The starting design was a 119-residue nanobody modelled against the CBM2 domain of alpha-L-arabinofuranosidase C from Cellvibrio japonicus.

Target sequence: ACTYTIDSEWSTGFTANITLKNDTGAAINNWNVNWQYSSNRMTSGWNANFSGTNPYNATNMSWNGSIAPGQSISFGLQGEKNGSTAERPTVTGAACNSA

Starting nanobody: QLQLQESGPGLVKPSETLSLTCTVSGGSVTDRDYIWGWIRQPPGKGLEWIGHINYVGYTHYEPSLENRVTISVDTSKNQFSLKLSSVTAADTAVYYCARNGFYPESNHRGQGTLVTVSS

Predicted structure:
């Protein structure tokens, strides 16, 4: 299961945390997830390799790509509201599917 | 041209507080496109993320260090800092300050400074 949580918010920007929980009975090795904003824009991030220009993509680092059954990893990002509210997009990818 | 320079004591006694400062030139700690952080590399081990601070002062820390770490920014001096309390020999490492953006090529780190925790 994948969750998108807003950690901090100010007038023009926000930080958010994306948590990948392995709800399956098998280890996940190497994850790849995506999300898309209506208006918000990413500016920076941590604990993942980021790409894309909306939709955005994140892949694991060398040290956080394995998620044992029942365990979670997380990574984070900073973005701009771009004149809107801080969004809570759906995070998609194979690692987001529940057993 | 962006430069990041670590400064602070290279030797810290166990149980005391490790304190480092990163001086930024050729860029600004108030730049809304970046976060400013600390990483370290213990002898013979890989890089470990410690935490970071953004242009409005929000921080994120590695959970295992969270109760001992403070990162702060001084916009008037264009600097950000690390305080790591209650150090042990396990905290001996080369400490790097860093700027992180969205793409990996936007990332930059300083030369690093060795901090040894020793009686």
């Amino acid at each position: 299961a994948c969750t998108y949580t807003i950690d901090s918010e100010w007038s023009t920007g926000f930080t958010a945390n994306i948590t990948l929980k392995n709800d399956t009975g098998a280890a996940i090795n190497n994850w790849n997830v995506n999300w898309q904003y209506s208006s918000n824009r990413m500016t920076s991030g941590w604990n993942a390799n980021f790409s894309g220009t909306n939709p955005y993509n994140a892949t694991n680092m060398s040290w956080n790509g394995s998620i044992a059954p029942g365990q979670s990893i997380s990574f984070g990002l900073q973005g701009e509201k771009n004149g809107s509210t801080a969004e809570r997009p759906t995070v998609t990818g194979a690692a987001c599917n529940s057993a | 041209q962006l430069q990041l320079q670590e400064s602070g004591p290279g030797l810290v006694k166990p149980s005391e507080t490790l304190s480092l400062t990163c001086t930024v030139s050729g860029g600004s700690v108030t730049d809304r496109d970046y976060i400013w952080g600390w990483i370290r590399q213990p002898p013979g081990k890989g890089l470990e993320w410690i935490g970071h601070i953004n242009y409005v002062g929000y921080t994120h820390y590695e959970p295992s260090l969270e109760n001992r770490v403070t990162i702060s920014v001084d916009t008037s001096k264009n600097q950000f800092s690390l305080k790591l309390s209650s150090v042990t020999a396990a905290d001996t490492a080369v400490y790097y300050c860093a700027r992180n953006g969205f793409y990996p090529e936007s990332n930059h780190r300083g030369q690093g400074t060795l901090v040894t925790v020793s009686s």

With each chain numbered sequentially, binder I35, W49, H52 and H60 surrounded target W46, while Y55, V56 and Y58 of CDR2 lay against target W10. In CDR1, R32 and D33 formed salt bridges with target E80 and R41, respectively, and CDR3 rested F102 near target M42. Structures and outcomes were all computed, with each effect judged from a predicted interface and nothing measured in a lab. Each mutant was built on the best design so far, the incumbent.

## Mutant 1: D33E and Y103L

Binder D33 paired with target R41, close to the like charge of target E80, while Y103 in CDR3 only grazed target G52 and T53. The double mutant scored above the start and became the incumbent. E33 kept the salt bridge and added packing against target T43, whereas L103 made no lasting contact. Glutamate's extra reach may have helped, though this mutant could not separate the two mutations.

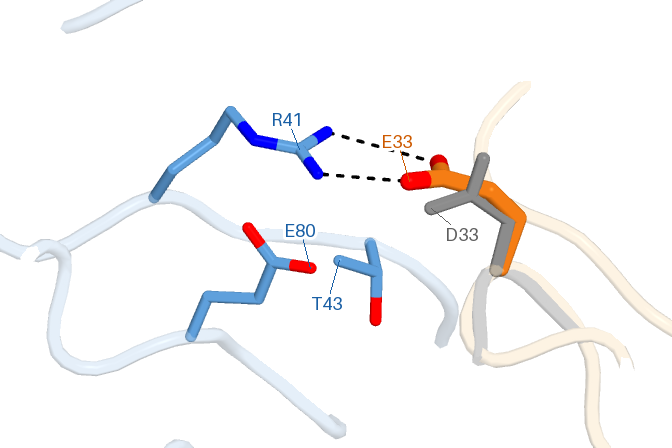
D33E beside target R41, T43 and E80, with the old side chain gray, the new one orange and target residues blue. Dashes in these pictures mark polar contacts in a single prediction; the text goes by what most predictions agree on, which may be fewer bonds.

## Mutant 2: V56R

V56 in CDR2 rested against target W10. Arginine left predicted affinity about level, and the incumbent stayed. R56 lay against the same ring, suggesting that either side chain could supply this contact.

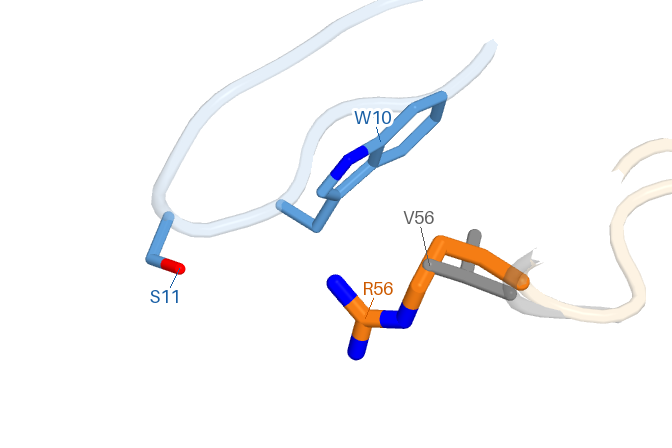
V56R with target W10 and S11.

## Mutant 3: E33D

This mutation shortened binder E33, which touched target R41 and T43, and left L103 in place. The predicted effect was negative. D33 made neither contact but remained near target E80, where repulsion was plausible. Glutamate therefore appeared to contribute in its own right, and it was kept.

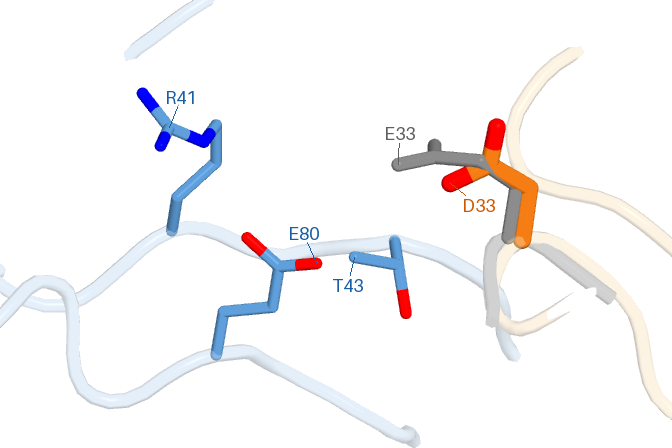
E33D with target R41, T43 and E80.

## Mutant 4: H52L

H52 in CDR2 lay against target W46. Leucine brought a predicted gain and was carried forward. L52 touched the same tryptophan, while binder Y58 traded target W10 for T15 and binder F102 reached target G52. A nonpolar side chain probably suited the broad indole ring better than polar histidine did.

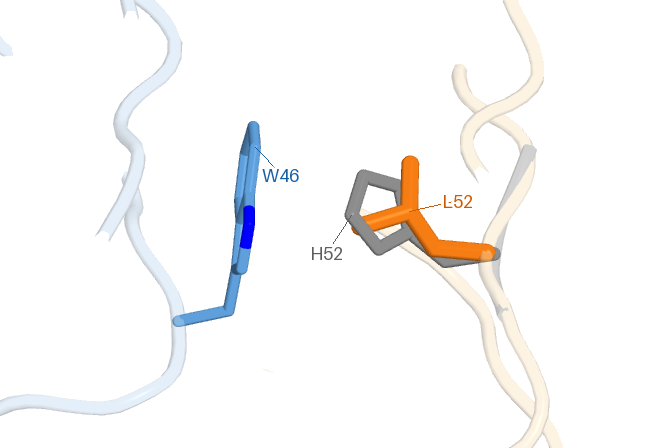
H52L with target W46.

## Mutant 5: Y34T and Y58F

Y34 in CDR1 brushed target S44 and Q78, and binder Y58 sat against target S8 and T15. Together the mutations scored below the incumbent. T34 remained peripheral, while F58 extended its packing to target D7 and W46. The contacts did not explain the loss, and neither mutation could be blamed alone.

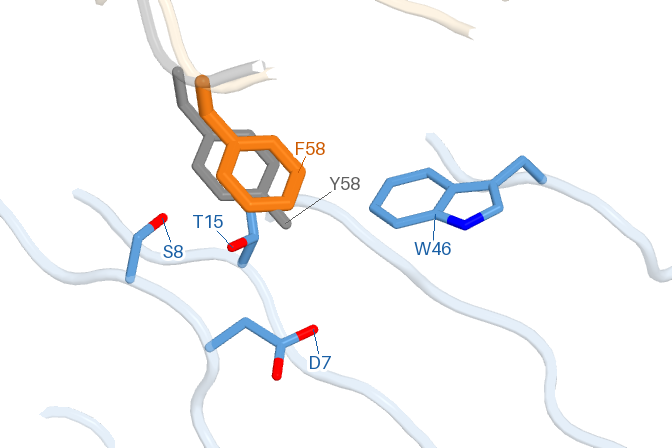
Y58F with target D7, S8, T15 and W46.

## Mutant 6: I35Y and Y55V

I35 in CDR1 nestled against target S44, W46 and Q78. Binder Y55 hydrogen-bonded to target W10 and touched both it and target Q78. The predicted loss was large. The nanobody could no longer be placed reliably, so no new contacts could be read. Crowding at position 35, removal of the tyrosine at 55, or both might have been responsible.

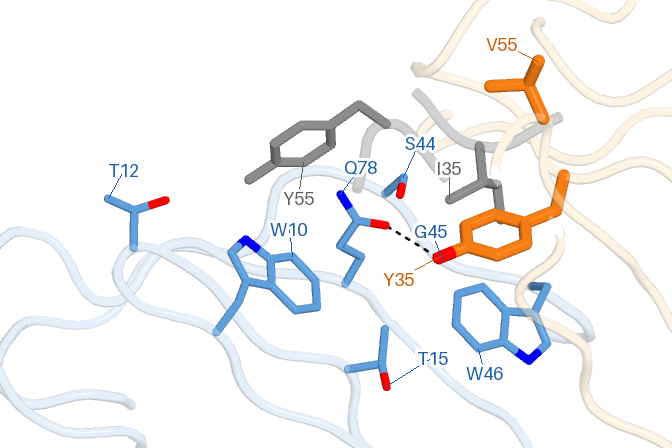
I35Y and Y55V with target W10, T12, T15, S44, G45, W46 and Q78.

## Mutant 7: E33N

Binder E33 still bridged to target R41 and leaned on target T43. Predicted affinity was lower with asparagine. N33 only skimmed target T43, S44 and Q78, and new hydrogen bonds from binder N100 and G101 to the backbone of target G45 did not compensate. Asparagine presumably lacked both the charge and the length this site favored.

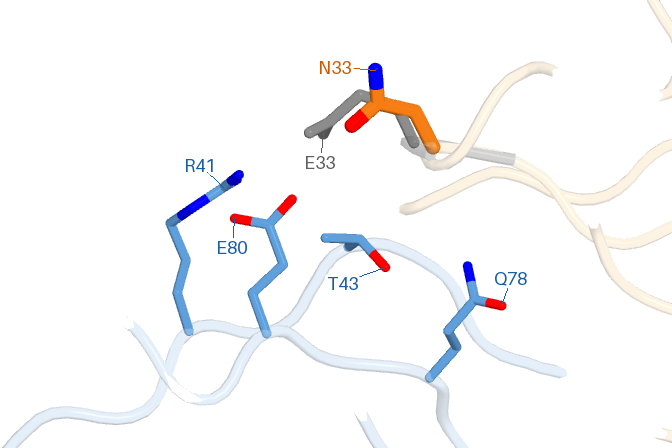
E33N with target R41, T43, Q78 and E80.

## Mutant 8: Y34L

Binder Y34 had only glancing contact with target S44 and Q78. This mutant scored slightly below the incumbent. L34 was equally marginal, but binder Y55 lost its packing against target Q78, so Y34 may have helped indirectly by positioning nearby residues.

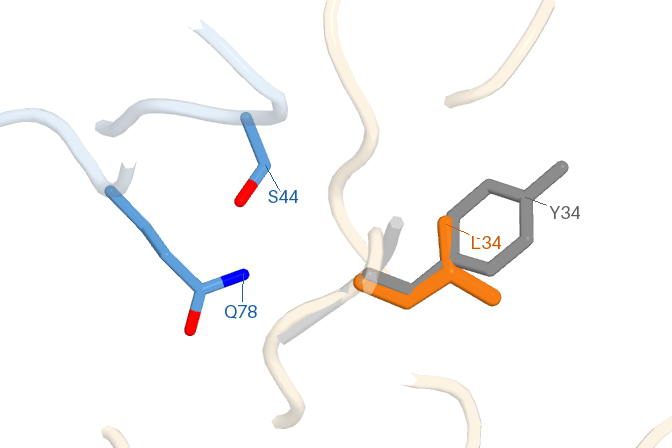
Y34L with target S44 and Q78.

## Mutant 9: E33D alongside L52

Binder E33, the partner of target R41 and T43, was shortened again, now with L52 present. The result was a predicted loss. D33 gave up both contacts and stayed near target E80, although binder Y58 gained contacts with target D7 and W46. Negative charge apparently needed sufficient reach to be useful here.

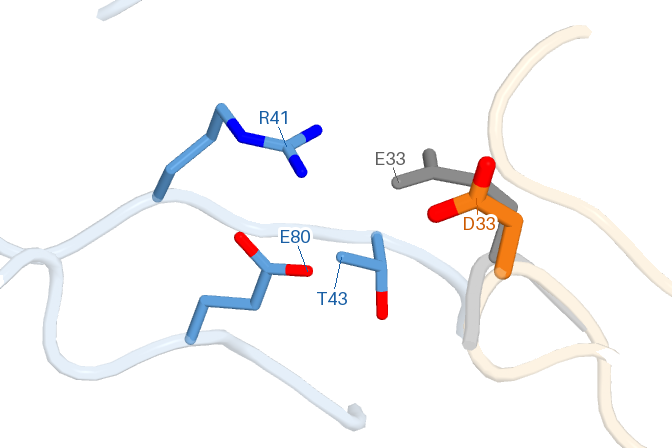
E33D with target R41, T43 and E80.

## Mutant 10: I35Q

Binder I35 offered a branched, nonpolar surface to target S44, W46 and Q78. Glutamine had a negative predicted effect. Q35 hydrogen-bonded to target S44 and still touched the other two, but contacts shifted elsewhere, and binder F102 lost its backbone hydrogen bond with target T43. The new polar bond probably did not repay the cost of disturbing a hydrophobic fit.

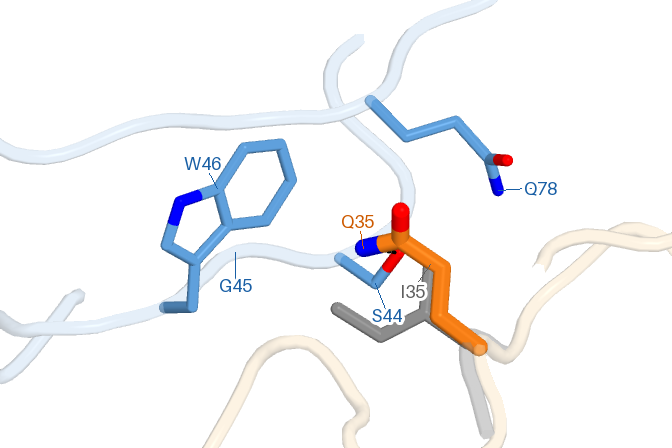
I35Q with target S44, G45, W46 and Q78.

## Mutant 11: I35Y and Y58H

Binder I35 touched target S44, W46 and Q78, while binder Y58 touched target S8 and T15. The pair scored far below the incumbent, and no dependable binding arrangement emerged. Suspicion fell on the bulky I35Y, shared with mutant 6, though it had not been tested alone.

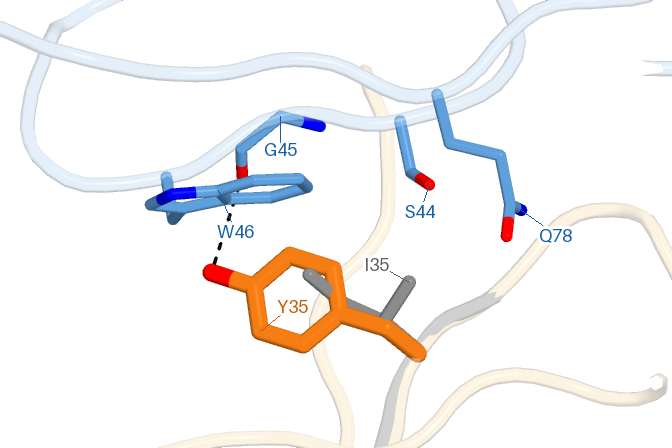
I35Y with target S44, G45, W46 and Q78.

## Mutant 12: Y58H

Here only binder Y58, lying against target S8 and T15, was replaced. Predicted affinity was higher, and this mutant became the incumbent. H58 hydrogen-bonded to target S8 and packed against both it and target W10. Binder H60 also gained a hydrogen bond to target T15, as did the backbone of binder Y34 to target Q78. The smaller polar ring seemed to fit this strand better, which further implicated I35Y in mutant 11.

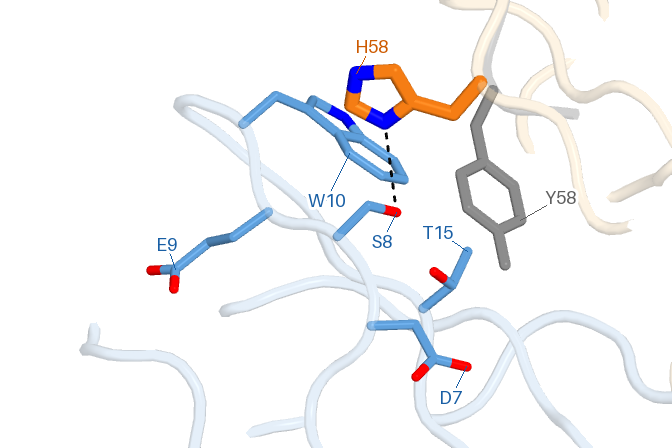
Y58H with target D7, S8, E9, W10 and T15.

## Mutant 13: E33D and L52H

Two binder positions reverted together: E33, which engaged target R41 and T43, and L52, which met target W46. A large predicted loss followed. D33 lost both contacts, H52 still touched the tryptophan, and binder H58 slipped off target W10. Earlier single mutants suggested that both reversions could have contributed.

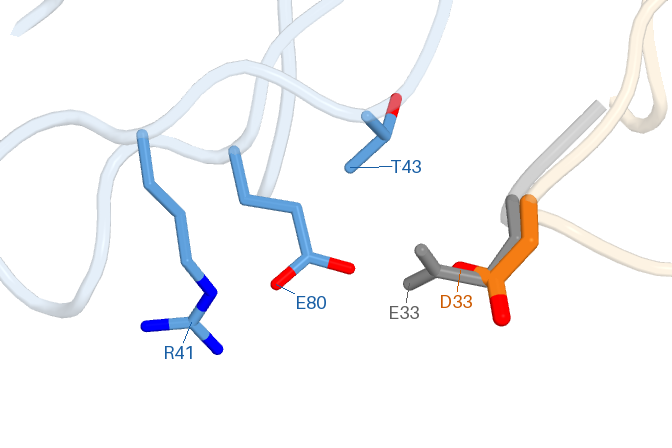
E33D with target R41, T43 and E80.

## Mutant 14: F102S

F102 in CDR3 covered target M42, F50, S51 and Y56 and shared a backbone hydrogen bond with target T43. The predicted effect was roughly neutral, so the incumbent kept phenylalanine. S102 packed only against target M42 and T43 but preserved that bond. The backbone pairing may have mattered more than the ring's extensive contacts.

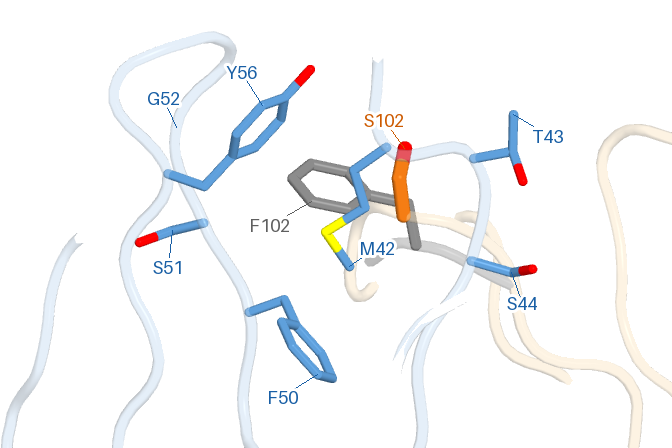
F102S with target M42, T43, S44, F50, S51, G52 and Y56.

## Mutant 15: L52H

Binder L52, against target W46, was reverted alone. Predicted affinity was far lower. H52 still met the tryptophan, but binder E33 lost its packing on target T43, and binder Y34 and N100 lost hydrogen bonds to target Q78 and G45, respectively. Leucine likely seated the wider interface better, and losing it could have explained much of mutant 13.

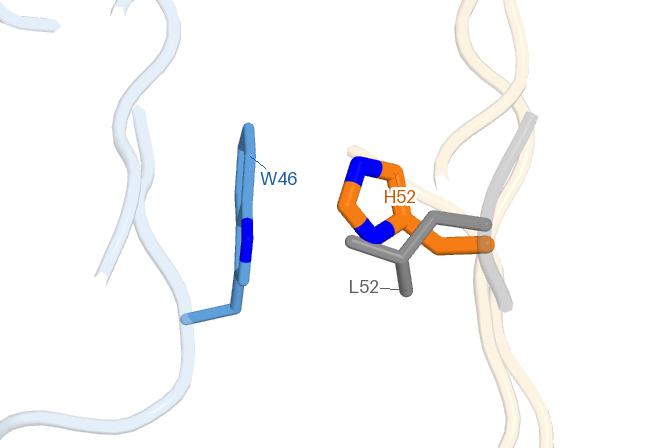
L52H with target W46.

## The resulting design

Mutant 12 was the best overall, carrying D33E, H52L, Y58H and Y103L. It scored far above the start, with a confidently predicted interface.

Final sequence: QLQLQESGPGLVKPSETLSLTCTVSGGSVTDREYIWGWIRQPPGKGLEWIGLINYVGHTHYEPSLENRVTISVDTSKNQFSLKLSSVTAADTAVYYCARNGFLPESNHRGQGTLVTVSS

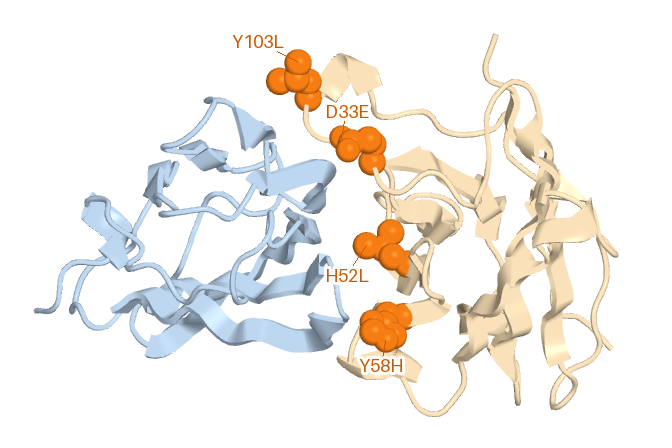
The whole final complex, with the target pale blue, the binder pale orange and side chains that differ from the start as orange spheres.

The predictions favored aliphatic side chains, binder I35 and L52, against target W46. They also favored glutamate at binder position 33, long enough to engage target R41 and T43, and histidine at 58 beside target S8 and W10. Binder R32, N54, Y55 and H60 supplied further polar contacts, but their individual value went untested, as did that of L103. Binder position 56 tolerated arginine, and 102 tolerated serine with its backbone bond intact. The binder substitutions to avoid, on these predictions, were histidine at 52, aspartate or asparagine at 33, glutamine and probably tyrosine at 35, and, more mildly, leucine at 34.